# Designing a minibinder against a Bacteroidota Cry22Aa Ig-like domain protein

The site on this target posed a mixed chemical problem. A leucine-rich helix presented a greasy surface, while nearby loops full of glycine, alanine and proline offered backbone groups and few large side chains, with scattered charges around them. A binder had to accommodate both kinds of surface.

The target was a pesticidal crystal protein Cry22Aa Ig-like domain-containing protein from Bacteroidota, possibly just one domain of it: MLAIPVMLLLTACNKDNFNYKSGYVGSSKITTYPTITVTGDDYLIVKTGAAFTDPGATAKAGTADIKVVATSISTSTPGVYTITYTATNVDGFSATASRHVIVYTTDASAQANDFSGTYARTSNGQIATWTKLAPGVYSVLNPGGAVGATLSVIVFNNTGNKVFIPQQSANDGSPTSSAQESSTAGPGGTLAQYSMVIVNPGYGAAVRTFVKQ

The starting design was a 94-residue minibinder: QPPITKAIAKNFLLADEDDKGKLESSDDDFTVKRIKEKDKLKVEIKPKNPNLKGKAPIILEFEKEENGVRVEIARKGKKEVSEEISKKDLLKDQ

Computed backbone of the complex, before any changes:
Amino acid sequence: MLAIPVMLLLTACNKDNFNYKSGYVGSSKITTYPTITVTGDDYLIVKTGAAFTDPGATAKAGTADIKVVATSISTSTPGVYTITYTATNVDGFSATASRHVIVYTTDASAQANDFSGTYARTSNGQIATWTKLAPGVYSVLNPGGAVGATLSVIVFNNTGNKVFIPQQSANDGSPTSSAQESSTAGPGGTLAQYSMVIVNPGYGAAVRTFVKQ
Amino acid sequence: QPPITKAIAKNFLLADEDDKGKLESSDDDFTVKRIKEKDKLKVEIKPKNPNLKGKAPIILEFEKEENGVRVEIARKGKKEVSEEISKKDLLKDQ
């Protein structure tokens, strides 16, 4: 069963989230829009159950400090979570920023694996690039093997050679997961080949196969 | 970070044209139906419980056009947004 988590899509349906044209077309509006600075790394990595303190964010409207409201997350279950920061100026205009928190559990059979490197999609030769972040945790650029794409997701290898995209807000904010995953181990804890469906609003139901280069 | 609709439009523009399909998912409160065709993408979010009145049904429609992607957003059957995002705007920062 292919699924898109409803809560990730509901943030796209906020009226304020759809007003992206006001900043893009040379607005004559006179206000000092908020600017948010996220403190520390954009992607944080913790083990399941670990204590977590959000490093937070700061915000200004011009020279004035303004309050930042942050959402919370739990580290009790593996997954890729998003903290959203919102700052609103005195004129009622808001800015948002976000941070990803990767909560992972990787069992002994996958701890020593290294799936980093490049993989070519069999149907079109497009490259997915895997970068190891922690045992069983990877950042994957272009997981769909699309021409010119900059989509990036976190992929888990939690046991053996199994790989999947845990439900997440990707680097572009779009809800992304995988389905119909399969893989073939390579020598010495590498990954020779894998397949998956990219479950994302812009993608279809094609099973995409990638071979280690 | 770009708005989610811009991200979906960009992914729709760049994904394979013949990569089509229907998706349906739900949680306790909502059902999401997505239909992707060559040049059209529709995402419909419906509440399952009438007590979710502040989360009225929302329809997102994306259509590929010569110079970009048209994005339409409707709530409670009322169209609130109809804008075209140019290819230039979708692909900047690449």

None of these binders was made or assayed, and all structures and binding effects are computed predictions. Each variant was built on and compared with the baseline, meaning the best design up to that point. Mutations always refer to the binder.

## 1. D19->E/R75->F

Binder loop residue D19 hydrogen-bonded to the backbone of target G204, A205 and A206 and formed a salt bridge with R208. Binder R75, on the fifth strand, hydrogen-bonded to the backbone of target C13. With D19->E/R75->F in place, the binder was predicted to underperform the baseline.

E19 paired with target R121 and R208, and F75 packed against C13, but the backbone hydrogen bonds of both positions were gone and the pose shifted. Either mutation could have been responsible.

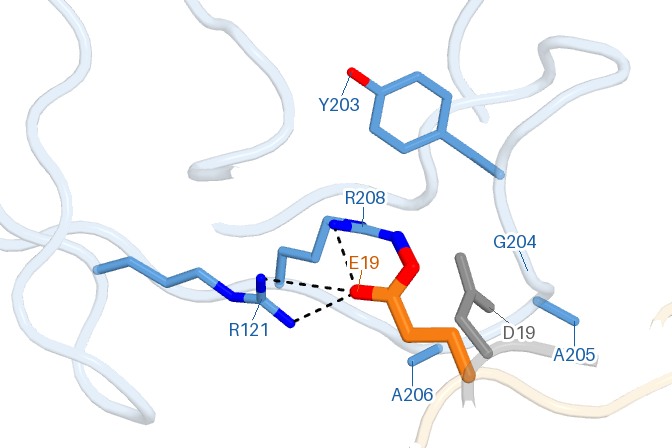
D19->E beside target R121, Y203 to A206 and R208, with the old side chain in gray, the new one in orange and target residues in blue. Here and below, any dashes link polar atoms that lie close in one sampled model; only those that persist from model to model count as bonds in the text.

## 2. R34->Y

R34, on the binder's second strand, hydrogen-bonded to the backbone of target P201 and Y203. The R34->Y form was predicted to grip the target more tightly and became the baseline.

Y34 packed against target V199, N200 and P201. As the pose shifted, binder L23 left target L2 and I4 for V199 and A205, and binder K36 gained a hydrogen bond to the backbone of target G202. An aromatic ring probably suited this valine and proline surface better than a flexible, charged side chain.

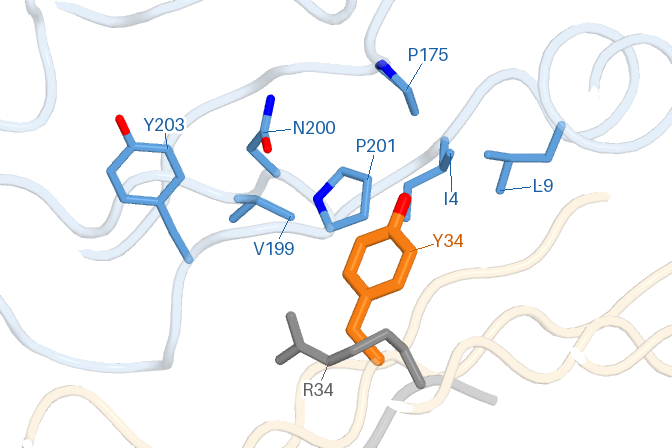
R34->Y with target residues including V199, N200, P201 and Y203.

## 3. E24->R

E24, on the binder's first strand, had no lasting contact with the target. E24->R was a probable impairment to binding.

R24 only grazed target V199, so the contacts did not explain the loss.

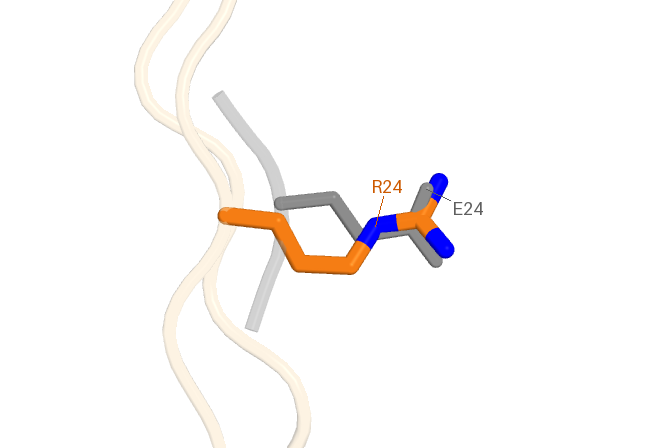
E24->R, with no target residue near enough to draw.

## 4. D19->E

Binder D19 still held the backbone of target G204 to A206 and paired with R208. With D19->E on its own, predicted binding suffered.

E19 bridged target R121 and R208 and made a main-chain hydrogen bond with G204, but the side-chain bonds to the loop disappeared. Binder D16 also lost its salt bridge with target R208. The extra methylene probably carried the carboxylate past the backbone groups that aspartate reached.

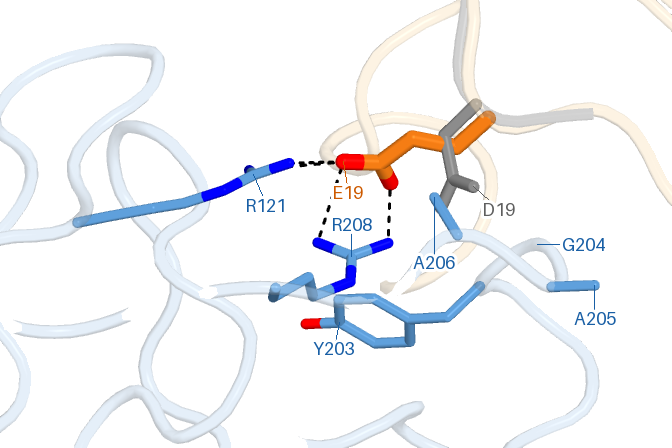
D19->E with target R121, Y203 to A206 and R208.

## 5. I4->H/N11->K

On the binder's first helix, I4 packed against target G173 and S174, while N11 hydrogen-bonded to target D172 and lay against Y203. After I4->H/N11->K, the computed affinity was much lower.

K11 formed a salt bridge with target D172, and H4 touched the target's own I4. However, the pose shifted, and binder A7, K10 and L14 lost their contacts with target D172, T150 and A149, respectively. The new charge pair apparently could not compensate for a displaced helix, though neither mutation was tested alone.

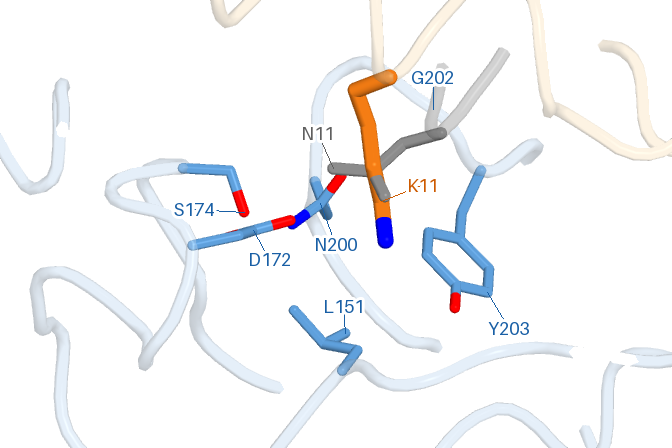
N11->K with target residues including D172, S174, G202 and Y203.

## 6. F12->N

F12, on the same binder helix, only brushed target G202. The F12->N variant's predicted affinity sank far below the baseline.

No reliable bound arrangement emerged. So slight a contact could hardly explain this, and the ring may instead have supported the binder's own fold.

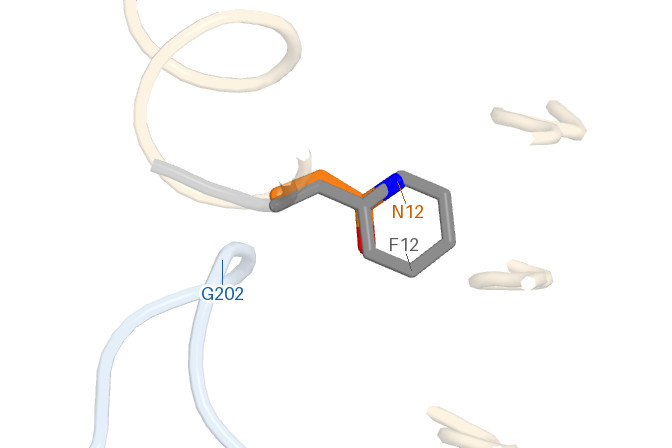
F12->N beside target G202.

## 7. A7->L/L14->F

Binder helix residues A7 and L14 rested against target D172 and A149, respectively. With A7->L/L14->F in place, the binder was predicted to fall far short of the baseline.

The complex could not be modelled with confidence. Both mutations added bulk to a helix face already touching the target, so crowding at either position was plausible.

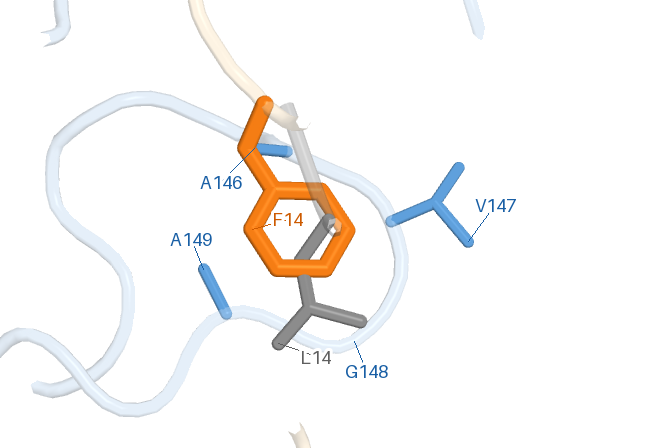
L14->F with target A146, V147, G148 and A149.

## 8. S26->D

S26, on the binder's first strand, made no consistent target contact. The S26->D form was expected to grip the target about as tightly as the baseline and was not kept.

D26 made only marginal contact with target L2, and the new charge found no partner on the target.

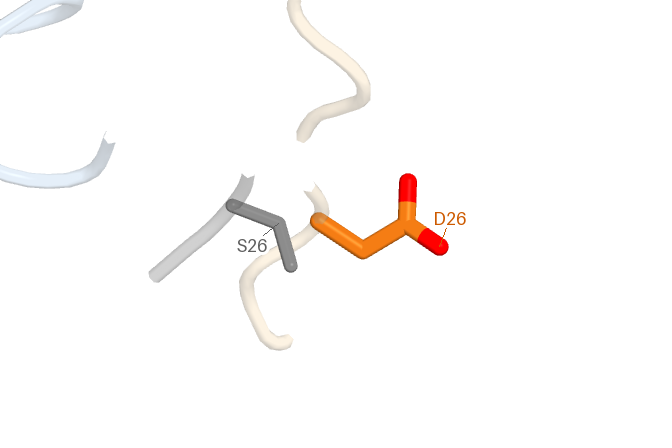
S26->D, with no target residue within drawing range.

## 9. F12->I/L41->M

Binder F12 skimmed target G202, and L41, on the binder's third strand, packed against target P201. F12->I/L41->M was predicted to be a severe impairment.

Both new residues kept those contacts, but others gave way: binder N11 lost its hydrogen bond to target D172, A15 left target Y203, and D19 lost its bond to target G204. Together with variant 6, this suggested that position 12 needed more than hydrophobicity alone, although M41 may have contributed.

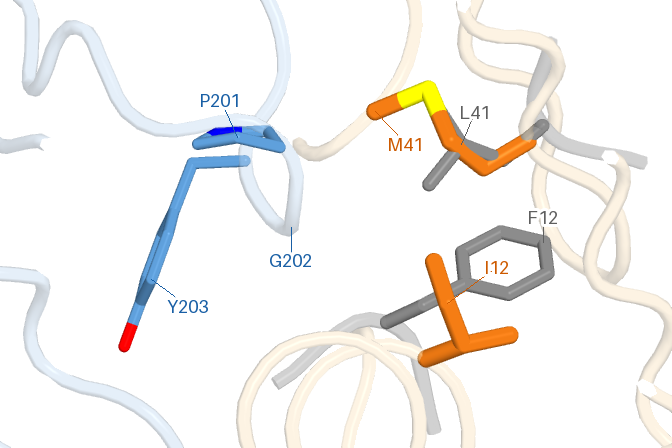
F12->I/L41->M with target P201, G202 and Y203.

## 10. K10->R/L14->I

On the binder helix, K10 hydrogen-bonded to target T150 and L14 packed against target A149. With K10->R/L14->I, predicted binding was essentially unaffected, and the baseline stayed.

R10 kept the T150 bond and added one to the backbone of target G148, while I14 still touched A149. These conservative swaps seemed to do the same jobs, and the extra hydrogen bond brought no evident gain.

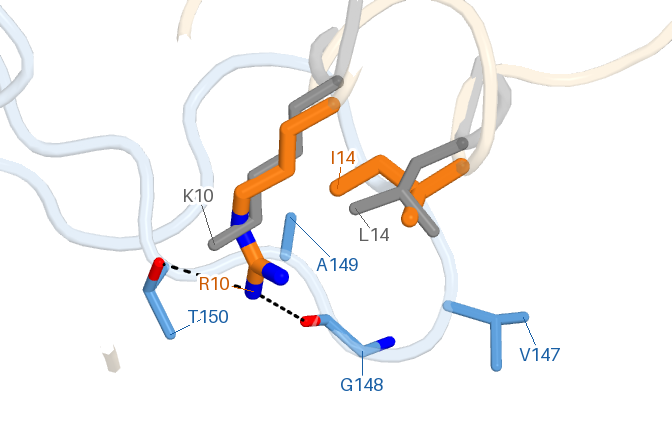
K10->R/L14->I with target V147, G148, A149 and T150.

## 11. D19->H

Binder D19 linked the backbone of target G204 to A206 with the charge of R208. After D19->H, the modelled affinity was far lower.

H19 merely packed against target A206, and binder D16 also lost its salt bridge with target R208. Glutamate had at least preserved charge pairing. Histidine gave up both that and the hydrogen bonds, which probably explained the larger penalty.

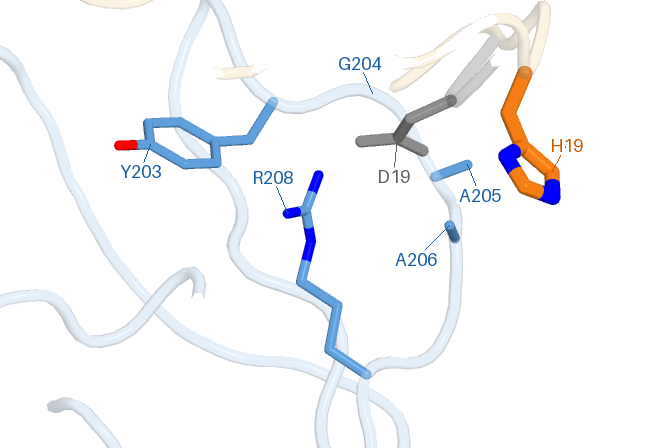
D19->H with target Y203 to A206 and R208.

## 12. I4->L/S25->L

Binder I4 lay against target G173 and S174, while S25, on the first strand, had no stable contact in this baseline. The I4->L/S25->L variant's predicted affinity rose above the baseline, and both mutations were carried forward.

L4 packed against L8, L9 and A12 of the target helix as well as S174. L25 reached target L2, P5 and V199. Covering more nonpolar surface was the likely benefit, but the share of each leucine remained unknown.

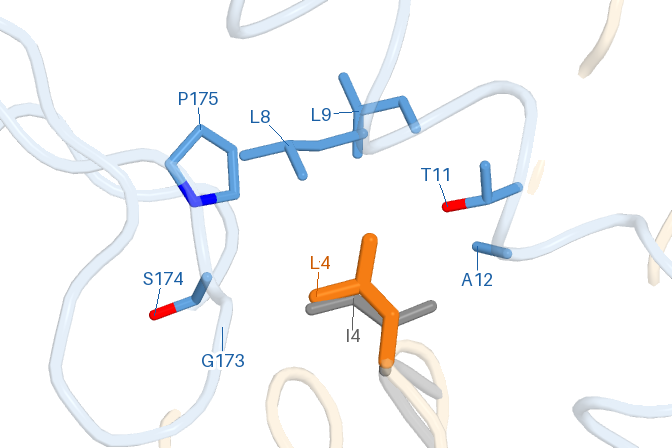
I4->L with target residues including L8, L9, A12, G173 and S174.

## 13. R75->E

Binder R75 hydrogen-bonded to the backbone of C13, at the end of the target helix. With R75->E in place, the binder was predicted to underperform the baseline badly.

The prediction gave no dependable pose. The C-terminal end of a helix exposes carbonyl oxygens, which arginine can satisfy and glutamate would probably repel. Phenylalanine in variant 1 had also lost this bond, but without adding a negative charge.

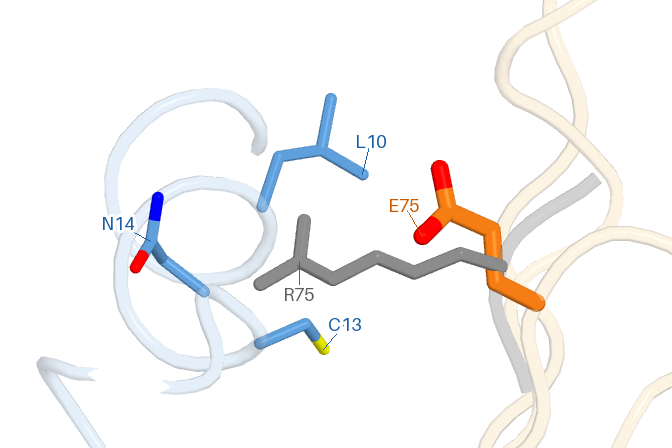
R75->E with target L10, C13 and N14.

## 14. I58->V/R75->E

I58, on the binder's fourth strand, packed against target L10 and C13, and binder R75 bonded to the C13 backbone. The I58->V/R75->E form was predicted to grip the target much less tightly.

Again the binder could not be placed reliably. R75->E had done as much alone, so this variant revealed little about valine.

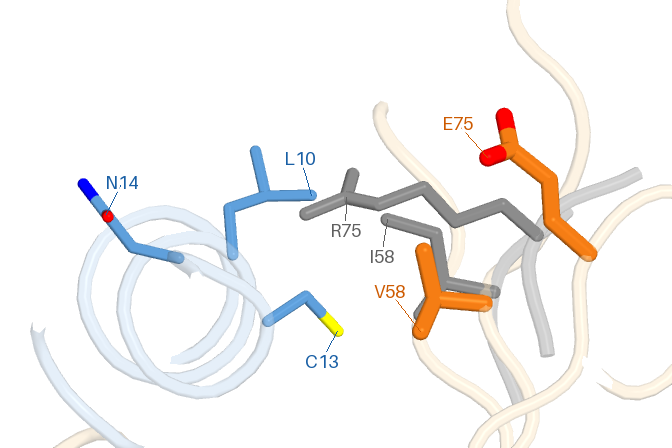
I58->V/R75->E, laid onto the earlier design's pose, with target L10, C13 and N14.

## 15. S82->K

S82, on the binder's sixth strand, had no persistent target contact. S82->K was a probable wash for binding and was not adopted.

K82 also stayed clear of the target, which presumably left its charge with little influence.

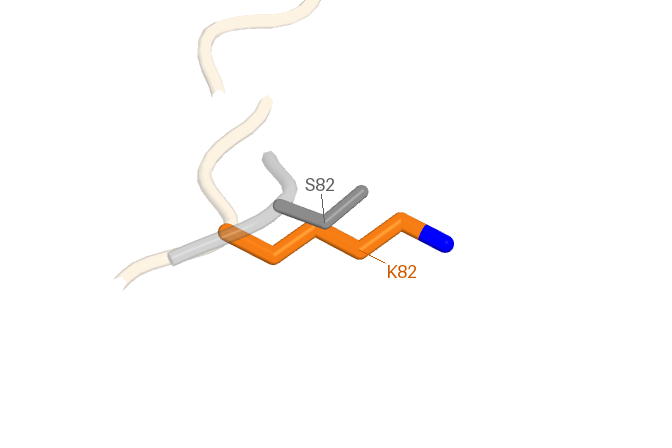
S82->K, with no target residue close enough to show.

## 16. V32->Y/I58->V

V32, on the binder's second strand, lightly touched target L2, V6 and L9, while binder I58 packed against target L10 and C13. With V32->Y/I58->V, predicted binding suffered heavily.

No trustworthy complex was obtained. Tyrosine may have been too large for the space facing the target helix, but this variant alone could not separate the two mutations.

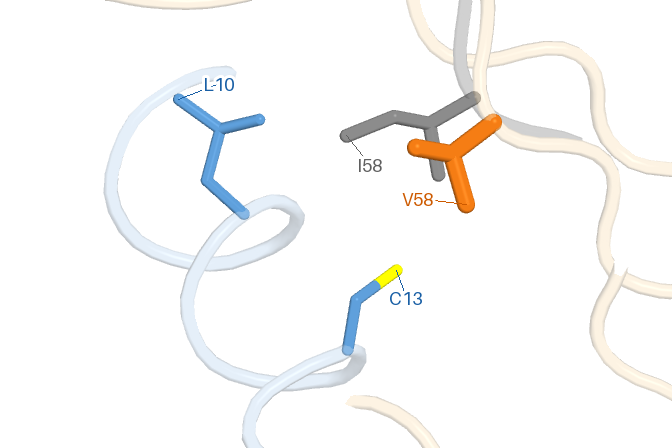
I58->V, with the variant laid onto the earlier design's pose, beside target L10 and C13.

## 17. P3->D

P3, in the loop before the binder's first helix, did not regularly touch the target. After P3->D, the computed affinity was about the same, and the baseline was retained.

D3 made no steady contact either, suggesting that this position mattered little to the interface.

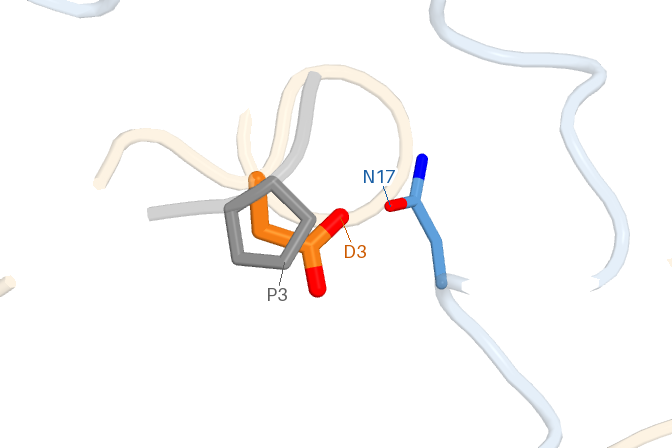
P3->D near target N17.

## 18. D29->N/I58->V

Binder loop residue D29 had no sustained target contact, and binder I58 lay against target L10 and C13. The D29->N/I58->V variant's predicted affinity stayed roughly level with the baseline, so it was not kept.

N29 remained out of contact, while V58 preserved both of isoleucine's contacts. Valine therefore seemed tolerable here, pointing to V32->Y as the likelier cause of the loss in variant 16.

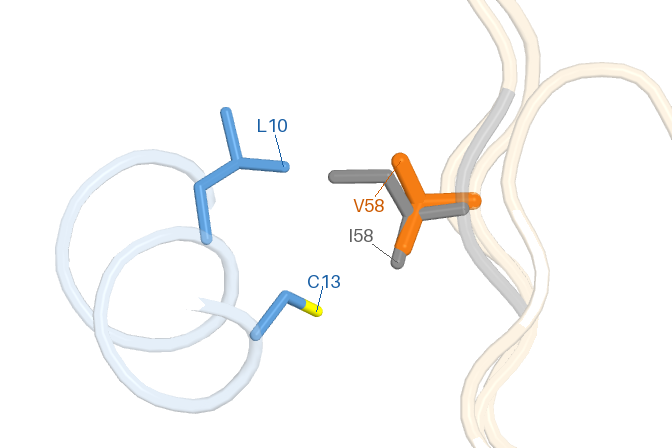
I58->V with target L10 and C13.

## The final design and what the target wanted

The best design was variant 12, carrying I4->L/S25->L/R34->Y. It was predicted to bind far better than the starting design, with a confidently modelled interface.

Its sequence was: QPPLTKAIAKNFLLADEDDKGKLELSDDDFTVKYIKEKDKLKVEIKPKNPNLKGKAPIILEFEKEENGVRVEIARKGKKEVSEEISKKDLLKDQ

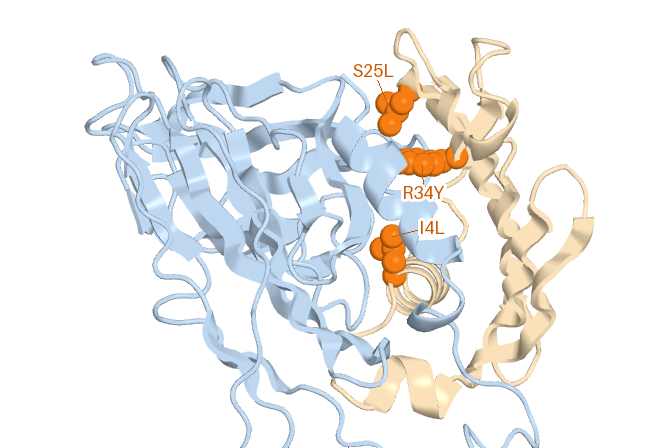
The final complex, with the target in pale blue, the binder in pale orange and side chains that differ from the start as orange spheres.

The predictions favored nonpolar coverage of the target helix and the patch around target V199 and P201. Binder Y34 supplied an aromatic ring there, and leucines at binder positions 4 and 25 helped as a pair. Binder L23, F30, V43, I45 and I58 filled out this surface, with valine apparently acceptable at 58.

They also favored precisely fitting polar groups: a short aspartate at binder position 19 for the target's G204 loop and R208, and arginine at 75 for the backbone of target C13. The binder helix sat well with A7, N11 against target D172, and F12, and it accepted K10->R/L14->I.

The changes to avoid were glutamate or histidine at 19, glutamate at 75, arginine at 24 and asparagine at 12. Other replacements of F12, the I4->H/N11->K pair and extra bulk at 7, 14 or 32 also looked unfavorable, though that evidence came from double mutants. New charges at peripheral binder positions 3, 26 and 82 offered no predicted gain.